The target was the nucleoside diphosphate kinase regulator from Hyphomicrobiales.

Target sequence: MAKRKPNIIISTSDYNRLTLLAESVSSKMPKVAETLLAELDRARVVEGGATVRQSIRMGSTVTYETEEGHNRSVTLVYPVEADINQGRISVLTPIGIALLGLRARQSINWTANDGVTHQLTVLSVEPPKE

Starting minibinder: MSDEGLRRAGYPYTRHDFYVINKMIKVLAAFRREIGPESLIAFRKAHLELLAKGYTFDEILEKLEALVERMKKENQ

Predicted starting complex, target first:
């Protein structure tokens, strides 16, 4: 079986925030919470933004290529900030969790809520403005 | 996203719920800064216990804020 995603690198700040989010929603959204907590559990947690600058993190704007060759650009945000018309996708979604911690040139498979599996390839990552 | 938008997306939470969770995240950051990172275990344990007891997010936020104040006094 092929490995789909390497262990992500994440800041202490994002780690703590995402863990609290996942724990808060675990009773009513157990599947998405378990998936996010599993990613966080195997993550390399680091102090400092420079180490994580090249990885998709909260607030990053990501350009990725679909398996059909179409380019998409999205910004990874917390749920209340989501707005699909503005390309702002929630981390509490299958694609949001899949993108978290990826870097340019990485590809992964992810399964949408309808059960269909898709592939994406990260083309570029723009870090959040600080 | 509006409450209606959250409902259409299948979230069993209101916009207020996520706003309160965001406030808890800020309390966690203050806790780590003022008390120290080694005390984060106590904060997370309290958060999980309050969730398990069925408190609302507003109630949990208030109790976590009180925990921070109590531990600040103990750290003096």
């Amino acid at each position: 079986m092929a490995k789909r995603k390497p262990n992500i690198i994440i800041s202490t700040s994002d780690y703590n925030r995402l863990t609290l989010l996942a724990e808060s929603v675990s009773s009513k959204m157990p599947k998405v919470a378990e998936t996010l907590l599993a990613e966080l559990d195997r993550a390399r947690v680091v102090e400092g933004g420079a180490t994580v600058r090249q990885s998709i993190r909260m607030g990053s704007t990501v350009t990725y290529e679909t398996e059909e060759g179409h380019n998409r650009s999205v910004t990874l945000v917390y749920p209340v900030e989501a707005d699909i018309n503005q390309g702002r996708i929630s981390v509490l979604t299958p694609i949001g969790i899949a993108l978290l911690g990826l870097r340019a040139r990485q590809s992964i498979n992810w399964t949408a809520n309808d059960g269909v599996t898709h592939q994406l390839t990260v083309l570029s990552v723009e870090p959040p403005k600080e | 996203m509006s409450d209606e938008g959250l409902r259409r997306a299948g979230y069993p939470y209101t916009r207020h719920d996520f706003y309160v969770i965001n406030k808890m995240i800020k309390v966690l950051a203050a806790f780590r800064r003022e008390i120290g990172p080694e005390s984060l275990i106590a904060f997370r344990k309290a958060h999980l216990e309050l969730l398990a007891k069925g408190y609302t997010f507003d109630e949990i936020l208030e109790k976590l804020e009180a925990l921070v104040e109590r531990m600040k006094k103990e750290n003096q």

All structures and binding outcomes here were predicted by computation, and none was measured in an experiment.

M24R+R32H+R44K likely made a much looser binder than the parent, meaning the best design so far, here the starting sequence. In the parent, binder R32 and R44 formed salt bridges with target E47 and E23, while binder M24 grazed target L20. The mutant could not be placed reliably on the target, so the loss could not be traced to any one mutation.

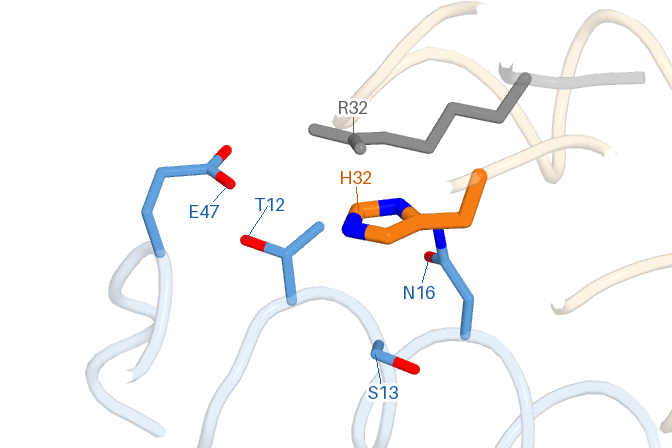
R32H near target T12, S13, N16 and E47, with the old side chain gray, the new one orange and target residues blue. Throughout, dashed lines are the polar contacts of just the one model drawn; the discussion ignores those that don't recur across predictions.

Predicted affinity after R32K alone stood about level with the parent's, and the parent was kept. The lysine gave up the salt bridge to target E47 and only brushed target T12, S13 and N16. Although contacts also shifted elsewhere, this suggested that the bridge was dispensable.

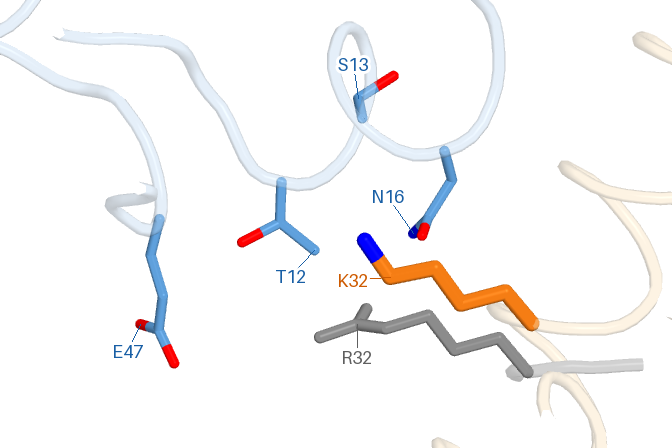
R32K beside target T12, S13, N16 and E47.

Binding was modelled for Y11L+Y13V+R15L, which hurt it badly. Binder Y11 had lain against target M29 and L92 and hydrogen-bonded to target S90, while binder Y13 covered target V25, K28 and M29. Binder R15 had scarcely reached target V80. No dependable complex emerged, perhaps because smaller aliphatic side chains could not replace the broad rings in this loop.

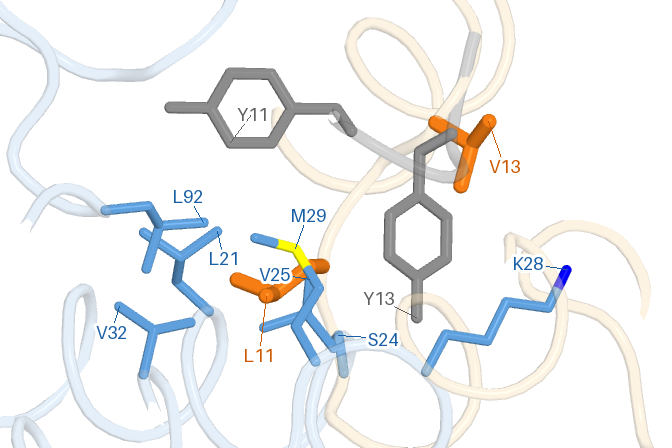
Y11L and Y13V laid onto the parent's pose, near target V25, K28, M29 and L92.

Y13Q+F18I+L48N sharply reduced predicted target engagement relative to the parent, leaving no convincing binding mode. Besides the ring of binder Y13, it removed that of binder F18, which had nestled among target L21, P79, V80 and L92. Binder L48 had rested on target E23. Lost hydrophobic surface was a plausible cause, though the three contributions could not be separated.

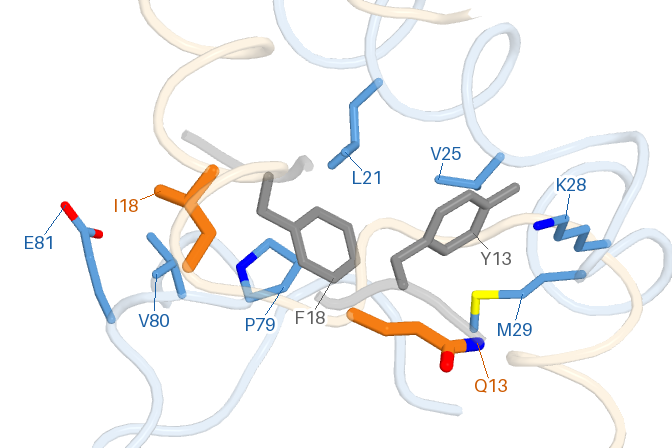
F18I and Y13Q laid onto the parent's pose, near target L21, V25, K28, M29, P79 and V80.

Computed against the parent, H47I+L51Y came out strongly negative for binding. On the binder's third helix, H47 had touched target L20 and hydrogen-bonded to target E23 and S24, with binder L51 also against that serine. Isoleucine could not make those bonds and tyrosine may have crowded the site, but there was no trustworthy structure to confirm either idea.

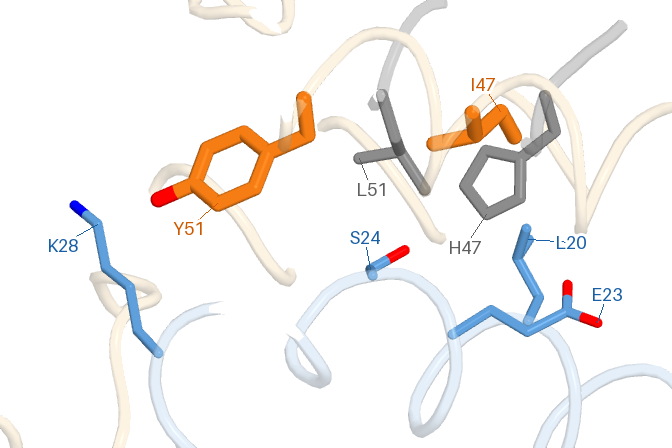
H47I and L51Y laid onto the parent's pose, near target L20, E23, S24 and K28.

In a word, the prediction for Y19E was better, and this design became the parent. Binder Y19, on the second helix, had made no lasting contact, and the glutamate only skimmed target V80. Elsewhere, binder R44 gained packing against target T19. These small changes did not readily explain the improvement.

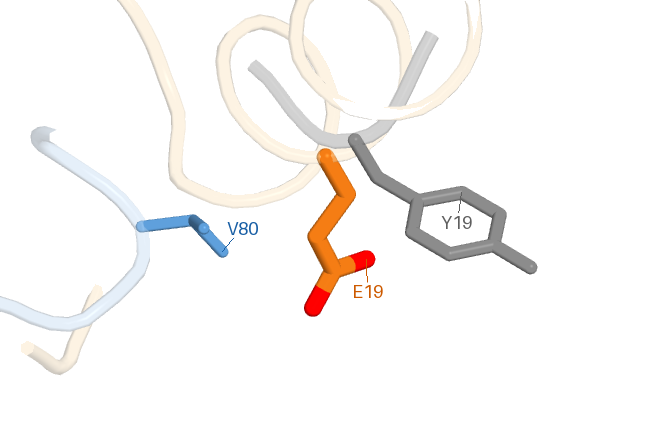
Y19E beside target V80.

I25M+R32L likely made the binder tighter than its new parent, and both mutations were carried forward. Binder I25 had contacted target R17 and Y78, and the longer, flexible methionine kept both while also reaching target L21. Binder L32 lost the bridge to target E47 and hardly met target N16, while binder F18 slipped off target V80. The extra hydrophobic reach may have helped, but the gain belonged to the pair.

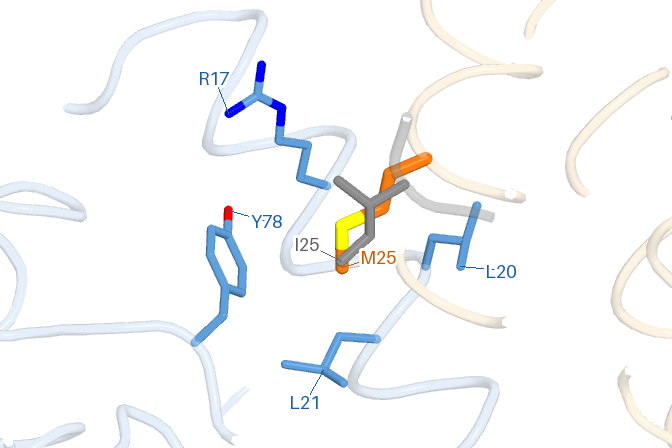
I25M among target R17, L20, L21 and Y78.

Expected affinity after I21M fell far below the parent's. Binder I21, on the second helix, had sat against target L21 and S24, and with methionine there the binder found no reliable position. As a lone mutation, this showed that hydrophobicity was not enough: the site probably needed the compact, branched shape of isoleucine.

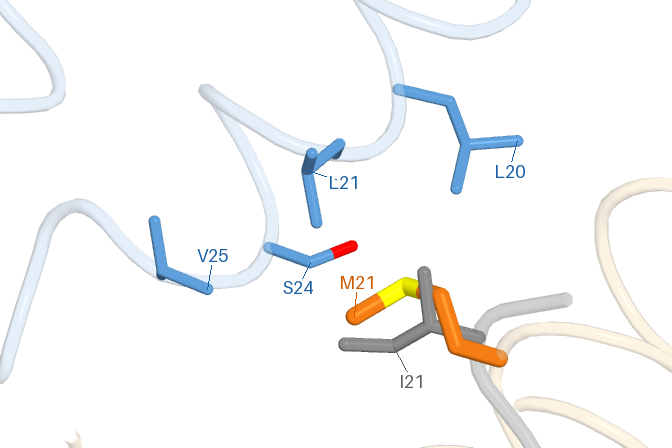
I21M laid onto the parent's pose, near target L20, L21, S24 and V25.

When evaluated, Y13F+N22A+L28Q neither helped nor hurt predicted binding, so the parent stayed. Binder F13 still covered target V25, K28 and M29 without the tyrosine's hydrogen bond to the V25 backbone, implying that the ring mattered more than its hydroxyl. Binder Q28 kept the leucine's contacts with target N16 and L20 and added a hydrogen bond to the N16 backbone. Neither residue at binder position 22 touched the target consistently.

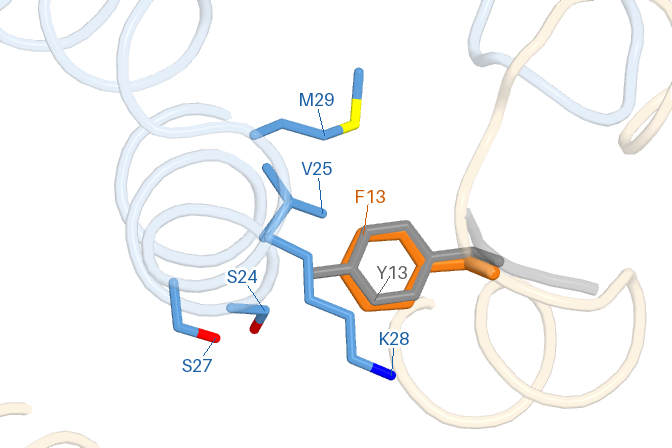
Y13F beside target V25, K28 and M29.

Modelled target engagement with L40M+H47F was comparable to the parent's, and neither mutation was kept. Binder M40 settled against target N16, which the leucine had only grazed. Binder F47 stayed on target L20 and S24 but lost the histidine's hydrogen bond to S24 and its contact with target E23. A flat ring may therefore have sufficed here, unless gains elsewhere masked a cost.

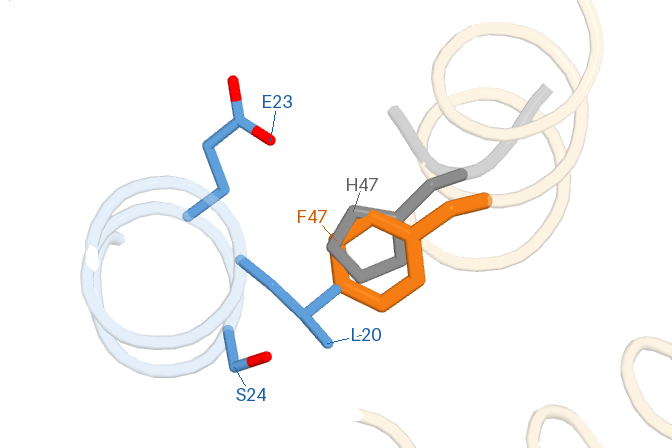
H47F beside target L20, E23 and S24.

For M1W+L28V, the computed comparison with the parent was heavily negative for binding, with no credible complex. Binder M1 had lain on target A82 and made a backbone hydrogen bond with target V80, while binder L28 spanned target N16 and L20. Tryptophan may have been too bulky for the terminus, or valine too short and too poor a helix former for position 28.

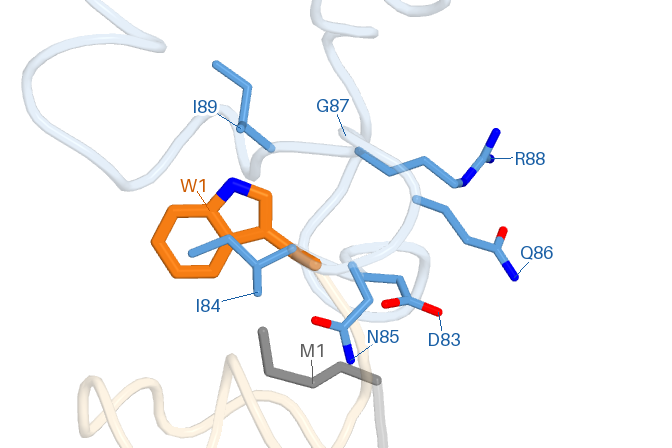
M1W laid onto the parent's pose, near target residues D83 through I89.

One word summed up predicted binding for N22L+A29D+L32R against the parent: better. All three mutations lay on the binder's second helix and were carried forward. Positions 22 and 29 had lacked stable contacts, but now binder L22 leaned on the ring of target Y78 and binder D29 formed a salt bridge with target R17. Binder R32 regained target T12 and its bridge to target E47, and binder Y11 picked up target P79. The new pairings were chemically complementary, though none was tested alone.

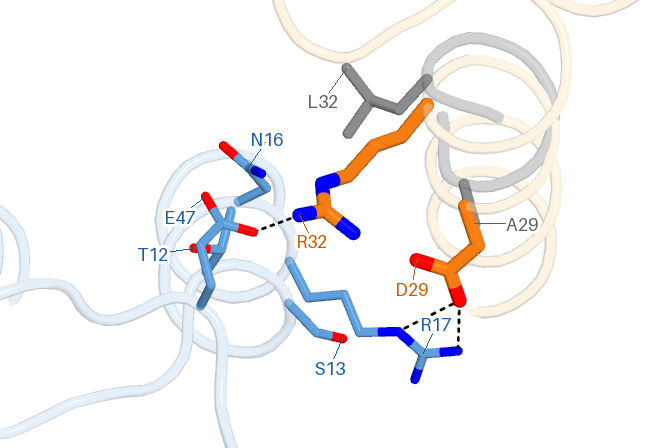
L32R and A29D near target T12, S13, N16, R17 and E47.

Y13R+D29N likely left the binder far looser than this new parent. It removed both the ring that covered target V25, K28 and M29 and the negative charge that paired with target R17, and no well-defined complex remained. An arginine near target K28 may also have been repelled by the like charge.

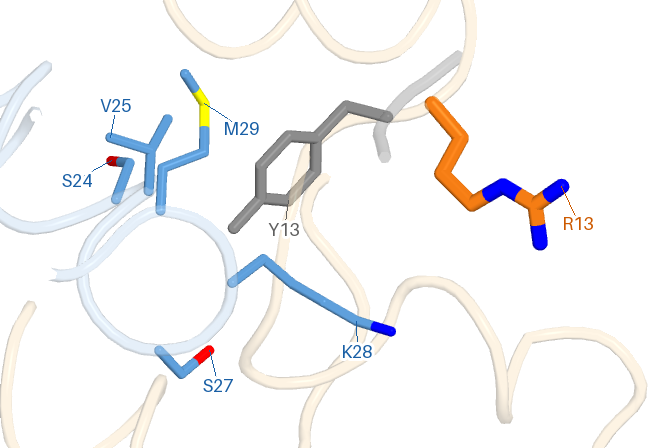
Y13R beside target V25, K28 and M29.

Computed affinity after E19K+R32E remained roughly level with that of the parent, which was retained. Binder K19 skimmed target V80 just as the glutamate had, while binder E32 lost the bridge to target E47 and only brushed target T12 and N16. Tolerance of both reversals suggested that neither charge was critical, and that Y19E may have helped by removing tyrosine more than by adding an acid.

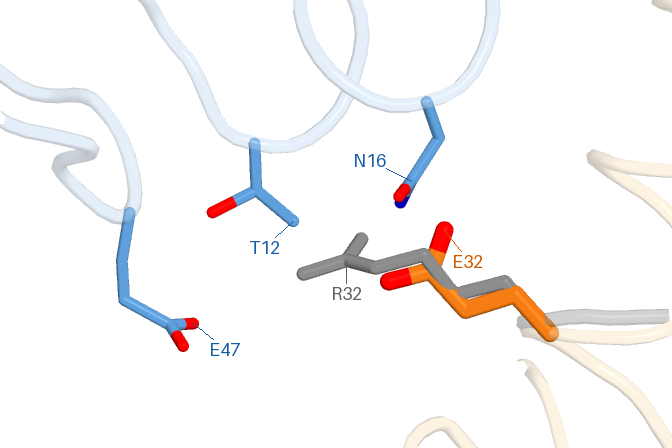
R32E beside target T12, N16 and E47.

Binding was next predicted for Y13R+L28Y, which harmed it severely and gave no reliable placement. The ring of binder Y13 was again lost from target V25, K28 and M29, and a bulky tyrosine replaced the leucine lying on target N16 and L20. Because binder D29 was intact this time, suspicion fell on the shared Y13R, although crowding at position 28 could have contributed.

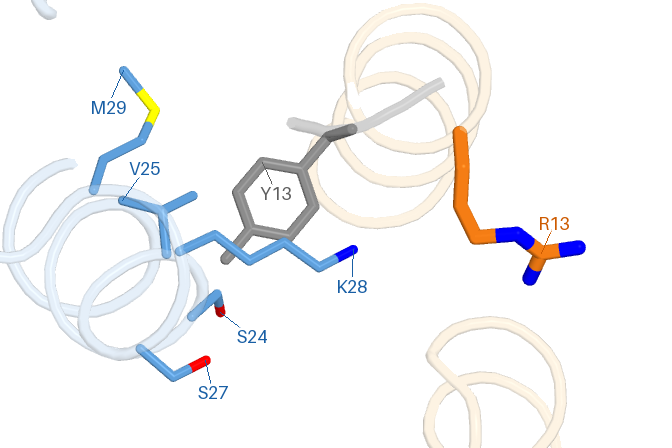
Y13R with target S24, V25, S27, K28 and M29.

The effect of L6V+M25K on expected target engagement was a steep reduction from the parent. Binder L6, on the first helix, had barely reached target P79, whereas binder M25 had fitted among target R17, L21 and Y78. A lysine there would have put positive charge beside an arginine and hydrophobic side chains. That seemed the likelier cause, but the mutant yielded no dependable structure to check.

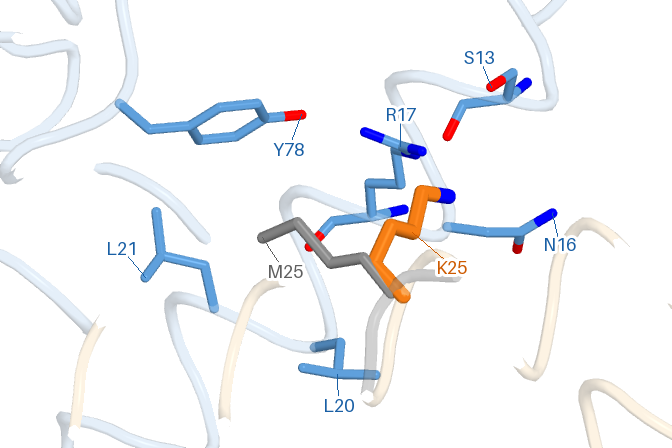
M25K laid onto the parent's pose, near target R17, L20, L21 and Y78.

Computed against the parent, M25I was essentially flat for binding and was not adopted. Isoleucine kept target R17 and Y78 but lost target L21, while binder R32 gained hydrogen bonds to target T12 and S13. Either hydrophobic residue thus served in this background, a reason not to credit methionine alone for the earlier gain from I25M+R32L.

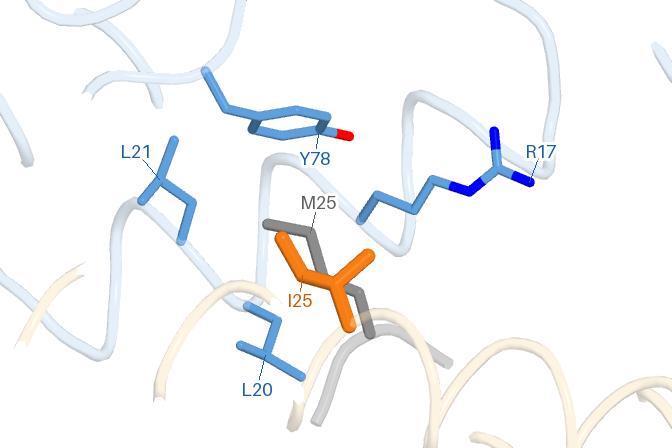
M25I among target R17, L20, L21 and Y78.

The best design overall carried Y19E+N22L+I25M+A29D, with position 32 returned to its original arginine. It was predicted to bind far better than the starting design, through a confidently modelled interface.

Final sequence: MSDEGLRRAGYPYTRHDFEVILKMMKVLDAFRREIGPESLIAFRKAHLELLAKGYTFDEILEKLEALVERMKKENQ

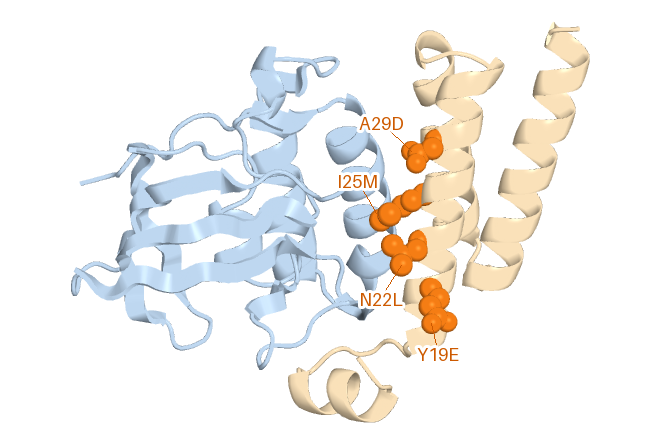
The final complex, with the target pale blue, the binder pale orange and side chains that differ from the start as orange spheres.

Against this target, the predictions favored a binder with aromatic loop residues and a closely fitted hydrophobic helix face. Binder Y11 and a ring at position 13, either tyrosine or phenylalanine, covered the surface around target M29, while binder F18 met target P79 and L92. Along the second helix, the preference was for isoleucine at 21 against target L21 and S24, methionine or isoleucine at 25 against target R17 and Y78, and leucine or glutamine at 28 against target N16 and L20. Binder L22 and D29, introduced together with R32, added a hydrophobic partner for target Y78 and an acid for target R17. On the third helix, histidine or phenylalanine at 47 suited target L20 and S24, and binder R44 paired with target E23. Binder positions 19 and 32 appeared to accept either charge.

The clearest thing the predictions disfavored was methionine at binder position 21. They also argued against removing the rings at 11, 13, 18 or 47, or placing lysine at 25, valine or tyrosine at 28, or large aromatics at 1 or 51, and against M24R+R32H+R44K, though each of those warnings rested on mutations made in combination.